# Fitting a nanobody to a Nocardiopsis YrhB domain

The site on this YrhB domain-containing protein from Nocardiopsis mixes hydrophobic side chains, loop backbone and charges of both signs. A binder has to cover the greasy parts while leaving the polar groups access to water or a partner.

Target sequence: MSQLDRESALAKAEEFLASESKEWKHKDIKIIHDKAFQHEGRLIAPYNTVSYLNTGKMEHGLVGNVPIEVDMETGECEFIDIMKVLDYRDMGYPI

Starting nanobody: QVQLQESGGGLVQAGGSLRLSCAASGTTYIIYIMGWYRQAPGKEREFVATIYFDGYPEYADSVKGRFTISRDNAKNTVYLQMNSLKPEDTAVYYCAVWVYDPRRPGVFEDYWGQGTQVTVSS

The predicted pose of the binder on its target:
Amino acid sequence: MSQLDRESALAKAEEFLASESKEWKHKDIKIIHDKAFQHEGRLIAPYNTVSYLNTGKMEHGLVGNVPIEVDMETGECEFIDIMKVLDYRDMGYPI
Amino acid sequence: QVQLQESGGGLVQAGGSLRLSCAASGTTYIIYIMGWYRQAPGKEREFVATIYFDGYPEYADSVKGRFTISRDNAKNTVYLQMNSLKPEDTAVYYCAVWVYDPRRPGVFEDYWGQGTQVTVSS
């Protein structure tokens, strides 16, 4: 019972994203809460620009961005390895 | 510093075909995504197609079924086969690549070509 709940893990991902994206060209970047999923003790949190999320226009969004992974036990965050994106897609996750 | 060399543009009659190529050089890192965008006069640049390192393609609705994107990872080259061309496909087509640097997770560097003109006459 020491694991984070989903809301707490998403909050950790939001904090991490805000910190890491300070110098990015795009601003207003948000975690896509309803696409986040858990796998083997990790919450996988995709994100994109508010403009893309509101309009669906790929021209306004991030391209190639890899999701954030939150360790549900420790709350530690990192960007996932690019090969994990492919693995999750092959498993059928919405990534 | 990644350099992009586009080729294959030109003038073609409606219903015709063109094949664009874009070769990337100057990096040893994975080019995770390669793609094509286009810009017609007076319009904002729009998405045409992208292809992931594993060969997974995405297309704008306006080109689905007519355009095919592919890549050769050994040559770091992306191709766009454009069939059934229409006058509304007239634009400058830009190659773009997104390079993944494993030393800086989450950071992608995007690089853009100079553009190649595609003109489709009616």
């Amino acid at each position: 019972m020491s694991q984070l709940d989903r809301e707490s893990a998403l909050a950790k991902a939001e904090e991490f994203l805000a910190s890491e994206s300070k110098e990015w060209k795009h601003k207003d970047i948000k975690i896509i809460h309803d696409k986040a999923f858990q796998h083997e003790g990790r919450l996988i949190a995709p994100y994109n620009t508010v403009s893309y999320l509101n309009t669906g226009k790929m021209e306004h969004g991030l391209v190639g961005n890899v999701p954030i992974e939150v360790d549900m036990e420790t709350g530690e965050c990192e960007f996932i390895d690019i090969m994990k994106v492919l693995d999750y897609r092959d498993m059928g996750y919405p990534i | 510093q990644v350099q992009l060399q586009e080729s294959g543009g030109g003038l073609v009659q409606a219903g015709g075909s063109l094949r664009l190529s874009c070769a990337a050089s100057g990096t040893t890192y994975i080019i995770y995504i390669m793609g094509w965008y286009r810009q017609a006069p007076g319009k904002e640049r729009e998405f045409v197609a992208t292809i992931y390192f594993d060969g997974y393609p995405e297309y704008a609705d306006s080109v689905k079924g007519r355009f095919t994107i592919s890549r050769d990872n050994a040559k770091n080259t992306v191709y766009l086969q454009m069939n059934s061309l229409k006058p509304e496909d007239t634009a400058v087509y830009y190659c773009a690549v997104w390079v993944y640097d494993p030393r800086r997770p989450g950071v992608f560097e995007d690089y853009w070509g100079q553009g190649t003109q595609v003109t489709v006459s009616s």

All structures and outcomes here are computed predictions, not measurements. Residues are numbered sequentially along each chain, without an antibody numbering scheme. Each mutant carries one replacement in the nanobody and is compared with the template, the best design so far.

## 1. Val107Ile

Changing valine 107 to isoleucine in CDR3 leaves the ranking about level. Valine has no stable contact with the target, whereas isoleucine reaches the target's Trp24. The added hydrophobic contact brings no clear benefit, and valine stays.

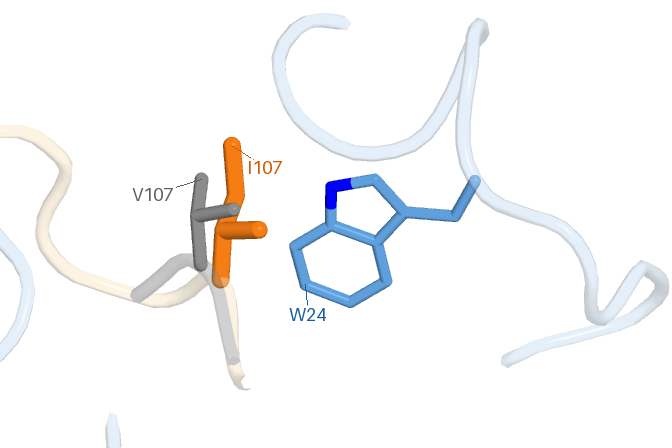
Valine 107 (gray) to isoleucine (orange), with the target's Trp24 in blue. These views use one predicted model apiece and draw its polar contacts as dashes; the discussion ignores those that don't recur across predictions.

## 2. Tyr56Gln

With tyrosine 56 to glutamine in CDR2, the mutant ties with the template. Both side chains only graze the target's Arg89. Elsewhere, binder Asp110 loses its salt bridge to target Lys25 at no evident cost. The template is unchanged.

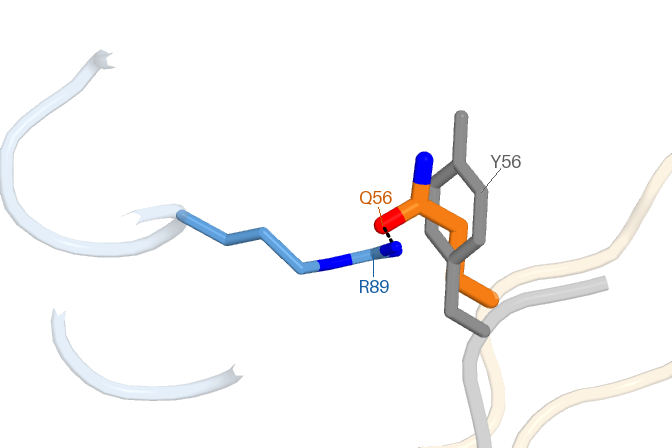
Tyrosine 56 to glutamine, beside target Arg89.

## 3. Tyr56Thr

Tyrosine 56 to threonine makes no real difference. The shorter side chain gives up the faint contact with target Arg89, while binder Tyr32 trades target Gly64 for Leu86. The ring at 56 seems to contribute little, though it remains in the template.

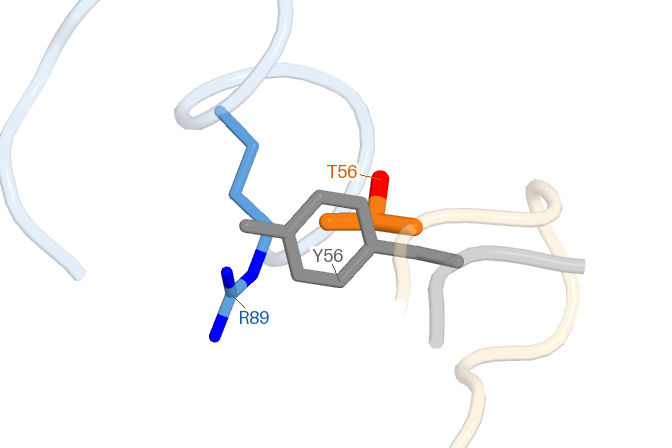
Tyrosine 56 to threonine, with target Arg89.

## 4. Pro105Trp

Proline 105 to tryptophan in CDR3 ranks lower and is dropped. Proline rests against the target's strand residue Phe79; tryptophan keeps that contact and adds Ile80 and Asp81. Broader coverage does not help, perhaps because the bulky indole is hard to accommodate here.

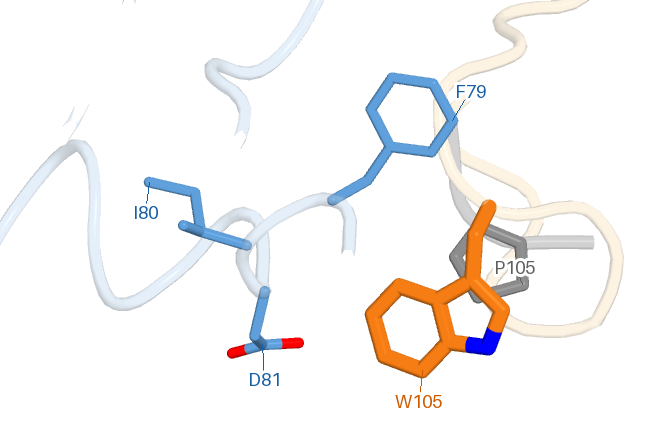
Proline 105 to tryptophan, with target Phe79, Ile80 and Asp81.

## 5. Phe108Tyr

The ranking holds steady for phenylalanine 108 to tyrosine in CDR3. Both rings lie against target Gly64 and Val66, and tyrosine adds contact with Ile82 and a hydrogen bond to the Gly64 backbone. That bond may only repay the cost of taking a hydroxyl out of water. Phenylalanine stays.

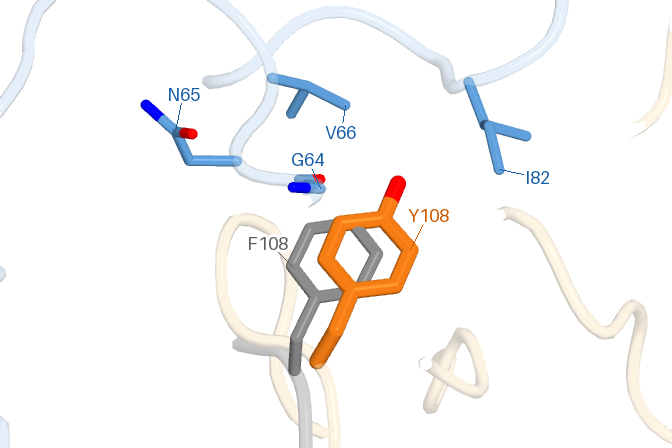
Phenylalanine 108 to tyrosine, among target Gly64, Asn65, Val66 and Ile82.

## 6. Ile33Val

Isoleucine 33 to valine in CDR1 ranks far higher and becomes the template. Isoleucine touches both Val63 and Gly64 in a target loop; valine, one carbon smaller, touches only Val63. A lost contact does not itself explain so large a gain, but the extra carbon may have crowded the loop at its glycine.

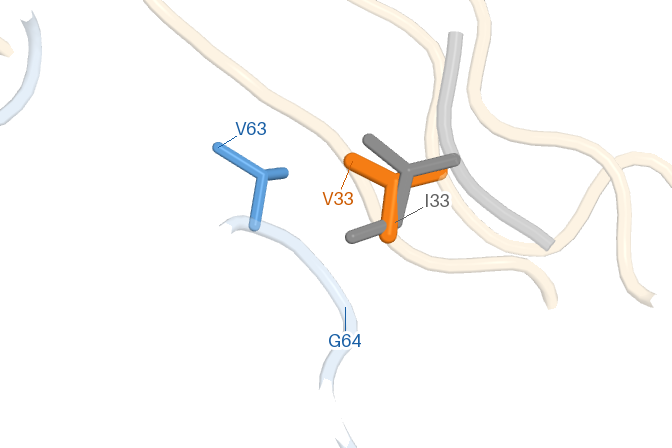
Isoleucine 33 to valine, against target Val63 and Gly64.

## 7. Tyr52Ser

The mutant with tyrosine 52 to serine in CDR2 ranks far lower and is discarded. Tyrosine only brushes target Gly64 and Arg89. Serine hydrogen-bonds to Arg89, as binder Tyr32 now does too, while binder Ile30 loses target Ile82. The ring may fill space or support neighbouring loops in a way that the new hydrogen bonds cannot replace.

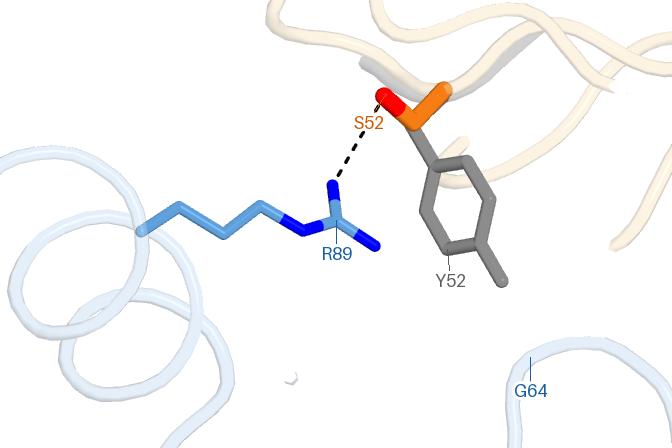
Tyrosine 52 to serine, with target Gly64 and Arg89.

## 8. Phe108Leu

Phenylalanine 108 to leucine ranks higher and is carried forward alongside Val33. The ring spans target Gly64, Asn65 and Val66, whereas leucine meets only Gly64. Elsewhere, binder Tyr32 gains target Leu86, binder Tyr52 settles against target Arg89, and binder Gly106 forms a backbone-to-backbone hydrogen bond with target Val66. The smaller side chain plausibly lets the surrounding loops seat better.

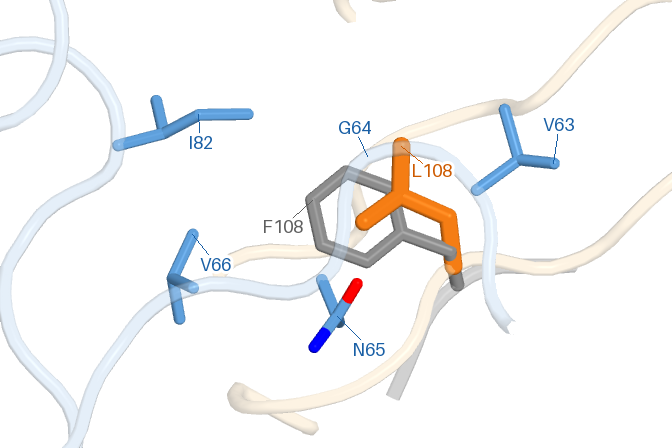
Phenylalanine 108 to leucine, with the target's Val63 to Val66 and Ile82.

## 9. Tyr52Trp

Tyrosine 52 to tryptophan ranks lower, so tyrosine stays. The indole extends the contact from target Arg89 to Gly64 and Val85, and binder Tyr32 gains a hydrogen bond to the backbone of target Ile82. These additions do not explain the decline. With serine also disfavored, the position appears to suit a ring of tyrosine's size.

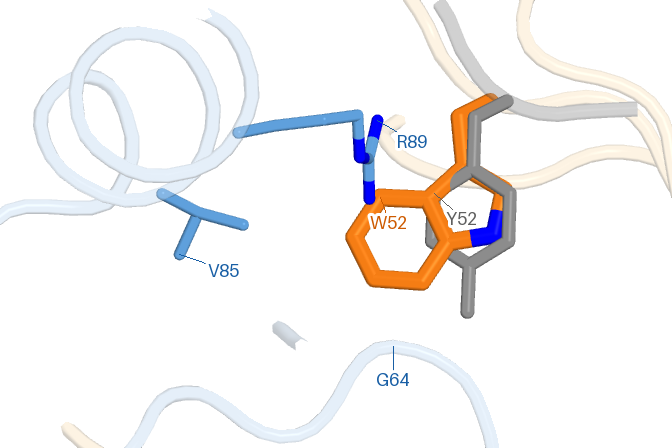
Tyrosine 52 to tryptophan, with target Gly64, Val85 and Arg89.

## 10. Gly106Asp

Replacing glycine 106 with aspartate in CDR3 lowers the rank, and glycine is kept. Aspartate touches target Phe79, but forfeits the backbone hydrogen bond to Val66 and brings its negative charge near Glu20. Binder Tyr32, Pro105 and Val107 also lose target Leu86, Phe79 and Leu62, respectively. Charge repulsion and a disturbed loop could both contribute.

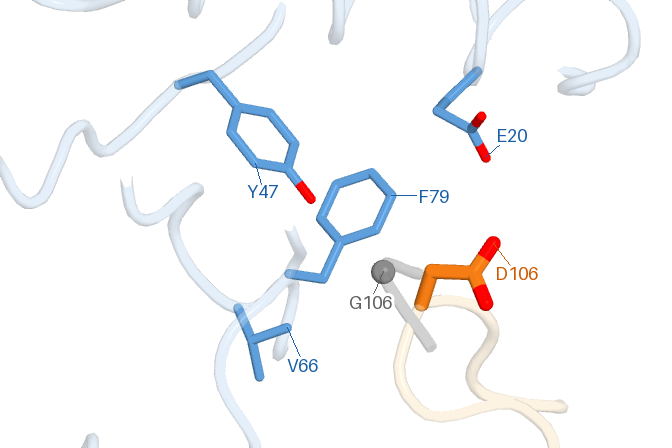
Glycine 106 to aspartate, with target Glu20, Tyr47, Val66 and Phe79.

## 11. Asp54Ser

Aspartate 54 to serine in CDR2 ranks below the template and is set aside. Aspartate forms a salt bridge with target Arg89 and lies against Leu86. The neutral, shorter serine loses the bridge and scarcely reaches Leu86, which probably accounts for the drop.

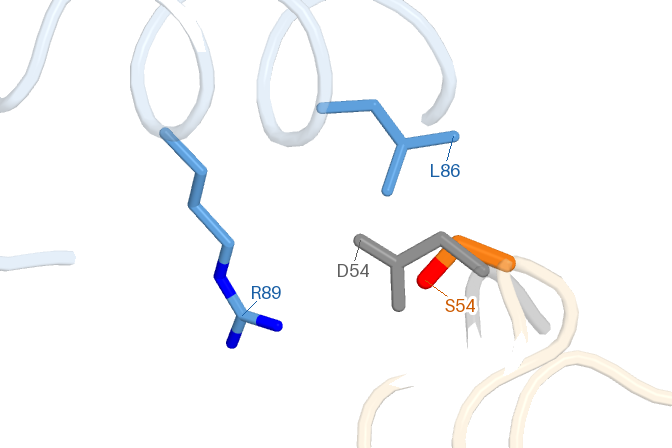
Aspartate 54 to serine, facing target Leu86 and Arg89.

## 12. Val107Trp

Valine 107 to tryptophan ranks about the same and is not adopted. In this template, valine contacts target Trp24 and Leu62. Tryptophan keeps only Trp24, and binder Gly106 loses its hydrogen bond to target Val66. That bond therefore seems dispensable, at least with a large side chain next door.

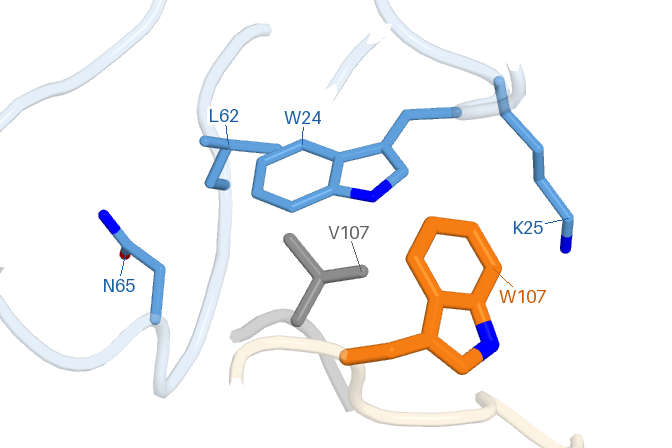
Valine 107 to tryptophan, with target Trp24, Lys25, Leu62 and Asn65.

## 13. Pro105Met

Little changes in rank with proline 105 to methionine. Both side chains lie against target Phe79. Since flexible methionine is tolerated, the earlier penalty for tryptophan more likely reflects its bulk than the loss of proline's rigidity. The template keeps proline.

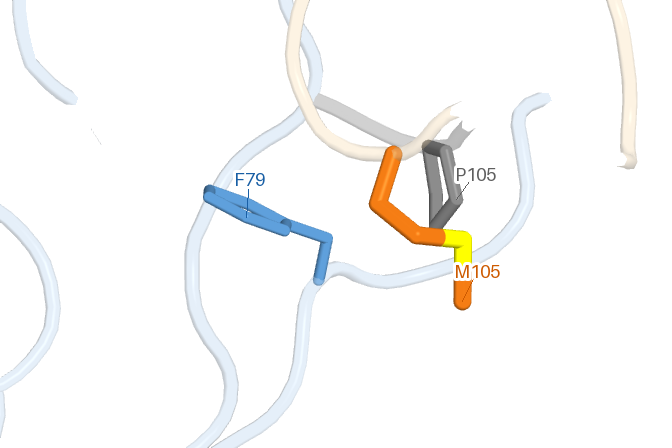
Proline 105 to methionine, against target Phe79.

## 14. Leu108Gln

Leucine 108 to glutamine comes out level, and leucine stays. Glutamine keeps the contact with target Gly64 and hydrogen-bonds to its backbone, while binder Tyr32 and Tyr52 lose target Leu86 and Arg89. Leucine and glutamine perform alike, as do phenylalanine and tyrosine, suggesting that size and shape matter more here than polarity.

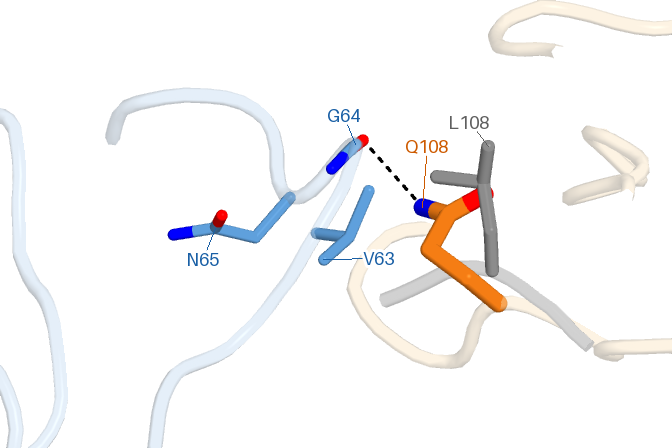
Leucine 108 to glutamine, beside target Val63, Gly64 and Asn65.

## 15. Tyr56Phe

Tyrosine 56 to phenylalanine neither raises nor lowers the rank appreciably. Either ring makes only glancing contact with target Arg89, so the hydroxyl appears unimportant. The template stands.

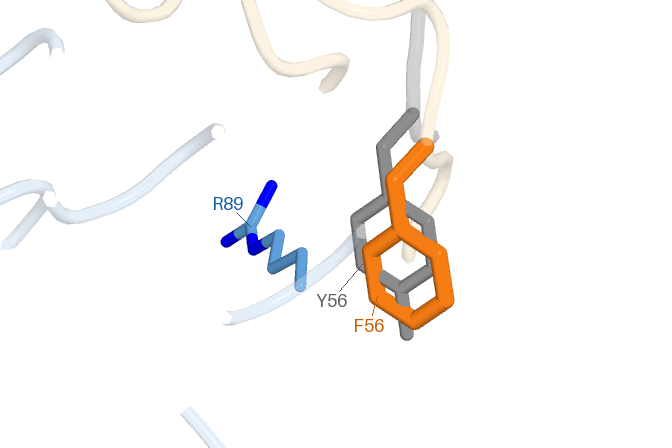
Tyrosine 56 to phenylalanine, near target Arg89.

## 16. Tyr32Phe

With tyrosine 32 to phenylalanine in CDR1, the mutant ranks higher and becomes the template, retaining Val33 and Leu108. Phenylalanine keeps tyrosine's contacts with target Gly64, Ile82 and Leu86 and adds Val85. Binder Phe53 also gains target Met83. This face of the target's helix is hydrophobic, so a ring with no hydroxyl to satisfy probably fits it better.

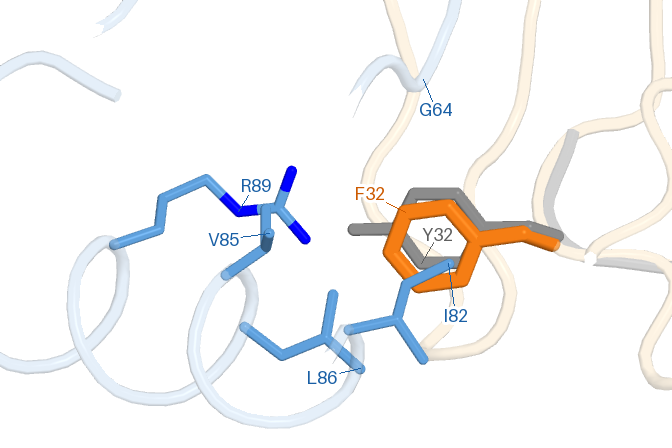
Tyrosine 32 to phenylalanine, with target Gly64, Ile82, Val85, Leu86 and Arg89.

## 17. Val107Ile

Retested in the current template, valine 107 to isoleucine again ranks about even. Both side chains contact target Trp24 and Leu62, so the extra carbon finds no new partner. Valine is retained.

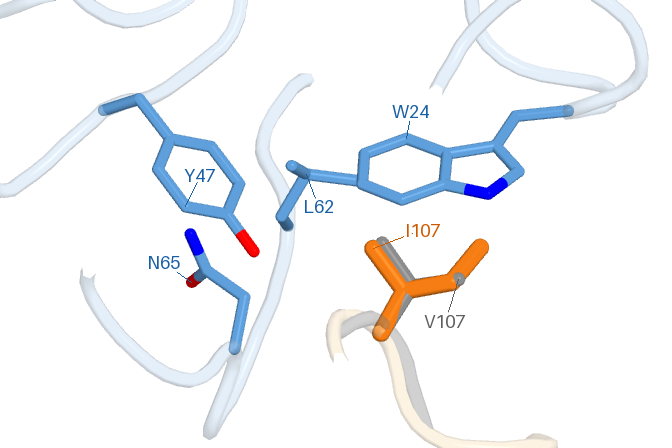
Valine 107 to isoleucine, with target Trp24, Tyr47, Leu62 and Asn65.

## 18. Tyr56His

Tyrosine 56 to histidine leaves the rank essentially unchanged. Tyrosine now rests against target Arg89, and histidine does likewise. The position again seems indifferent to side-chain chemistry, and tyrosine stays.

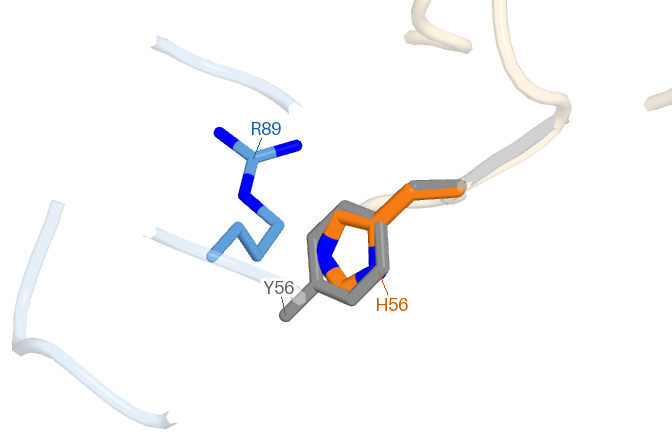
Tyrosine 56 to histidine, against target Arg89.

## The best design

The best design combines isoleucine 33 to valine, phenylalanine 108 to leucine and tyrosine 32 to phenylalanine. It ranks far higher than the starting nanobody, and its interface is predicted with confidence.

Final sequence: QVQLQESGGGLVQAGGSLRLSCAASGTTYIIFVMGWYRQAPGKEREFVATIYFDGYPEYADSVKGRFTISRDNAKNTVYLQMNSLKPEDTAVYYCAVWVYDPRRPGVLEDYWGQGTQVTVSS

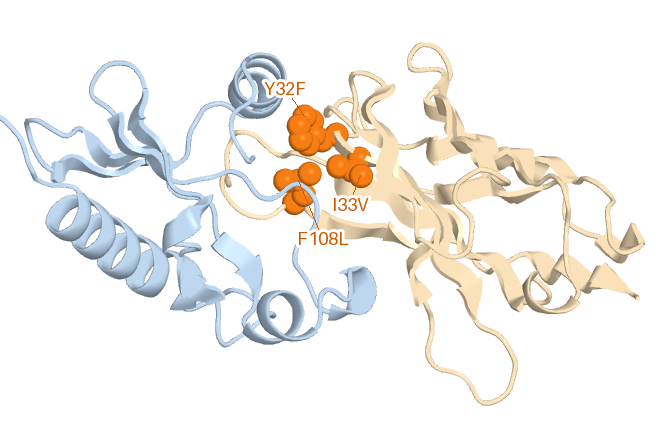
The final complex, with the target pale blue, the binder pale orange and the replaced side chains as orange spheres.

## What this target wants

The predictions favor modest side chains against the target's Val63–Gly64 loop: valine at binder position 33, and leucine or glutamine over an aromatic ring at 108. On the hydrophobic helix face formed by target Ile82, Val85 and Leu86, they favor phenylalanine at binder position 32. Near target Arg89, they favor keeping the binder's Tyr52 ring and Asp54 salt bridge.

Binder Tyr37 and Phe47 meet target Glu59, and binder Trp98 and Tyr100 meet target Val63 and Ile82, respectively. These contacts appear in both the starting and final designs, but their importance is untested. Binder position 56 accepts every replacement tried, 107 accepts hydrophobic residues from valine to tryptophan, and 105 accepts proline or methionine.

The predictions disfavor tryptophan at binder positions 52 and 105, serine at 52 and 54, and aspartate in place of Gly106, near target Glu20. Extra contacts and hydrogen bonds are a poor guide on this surface, where each replacement that raises the predicted rank makes a side chain smaller.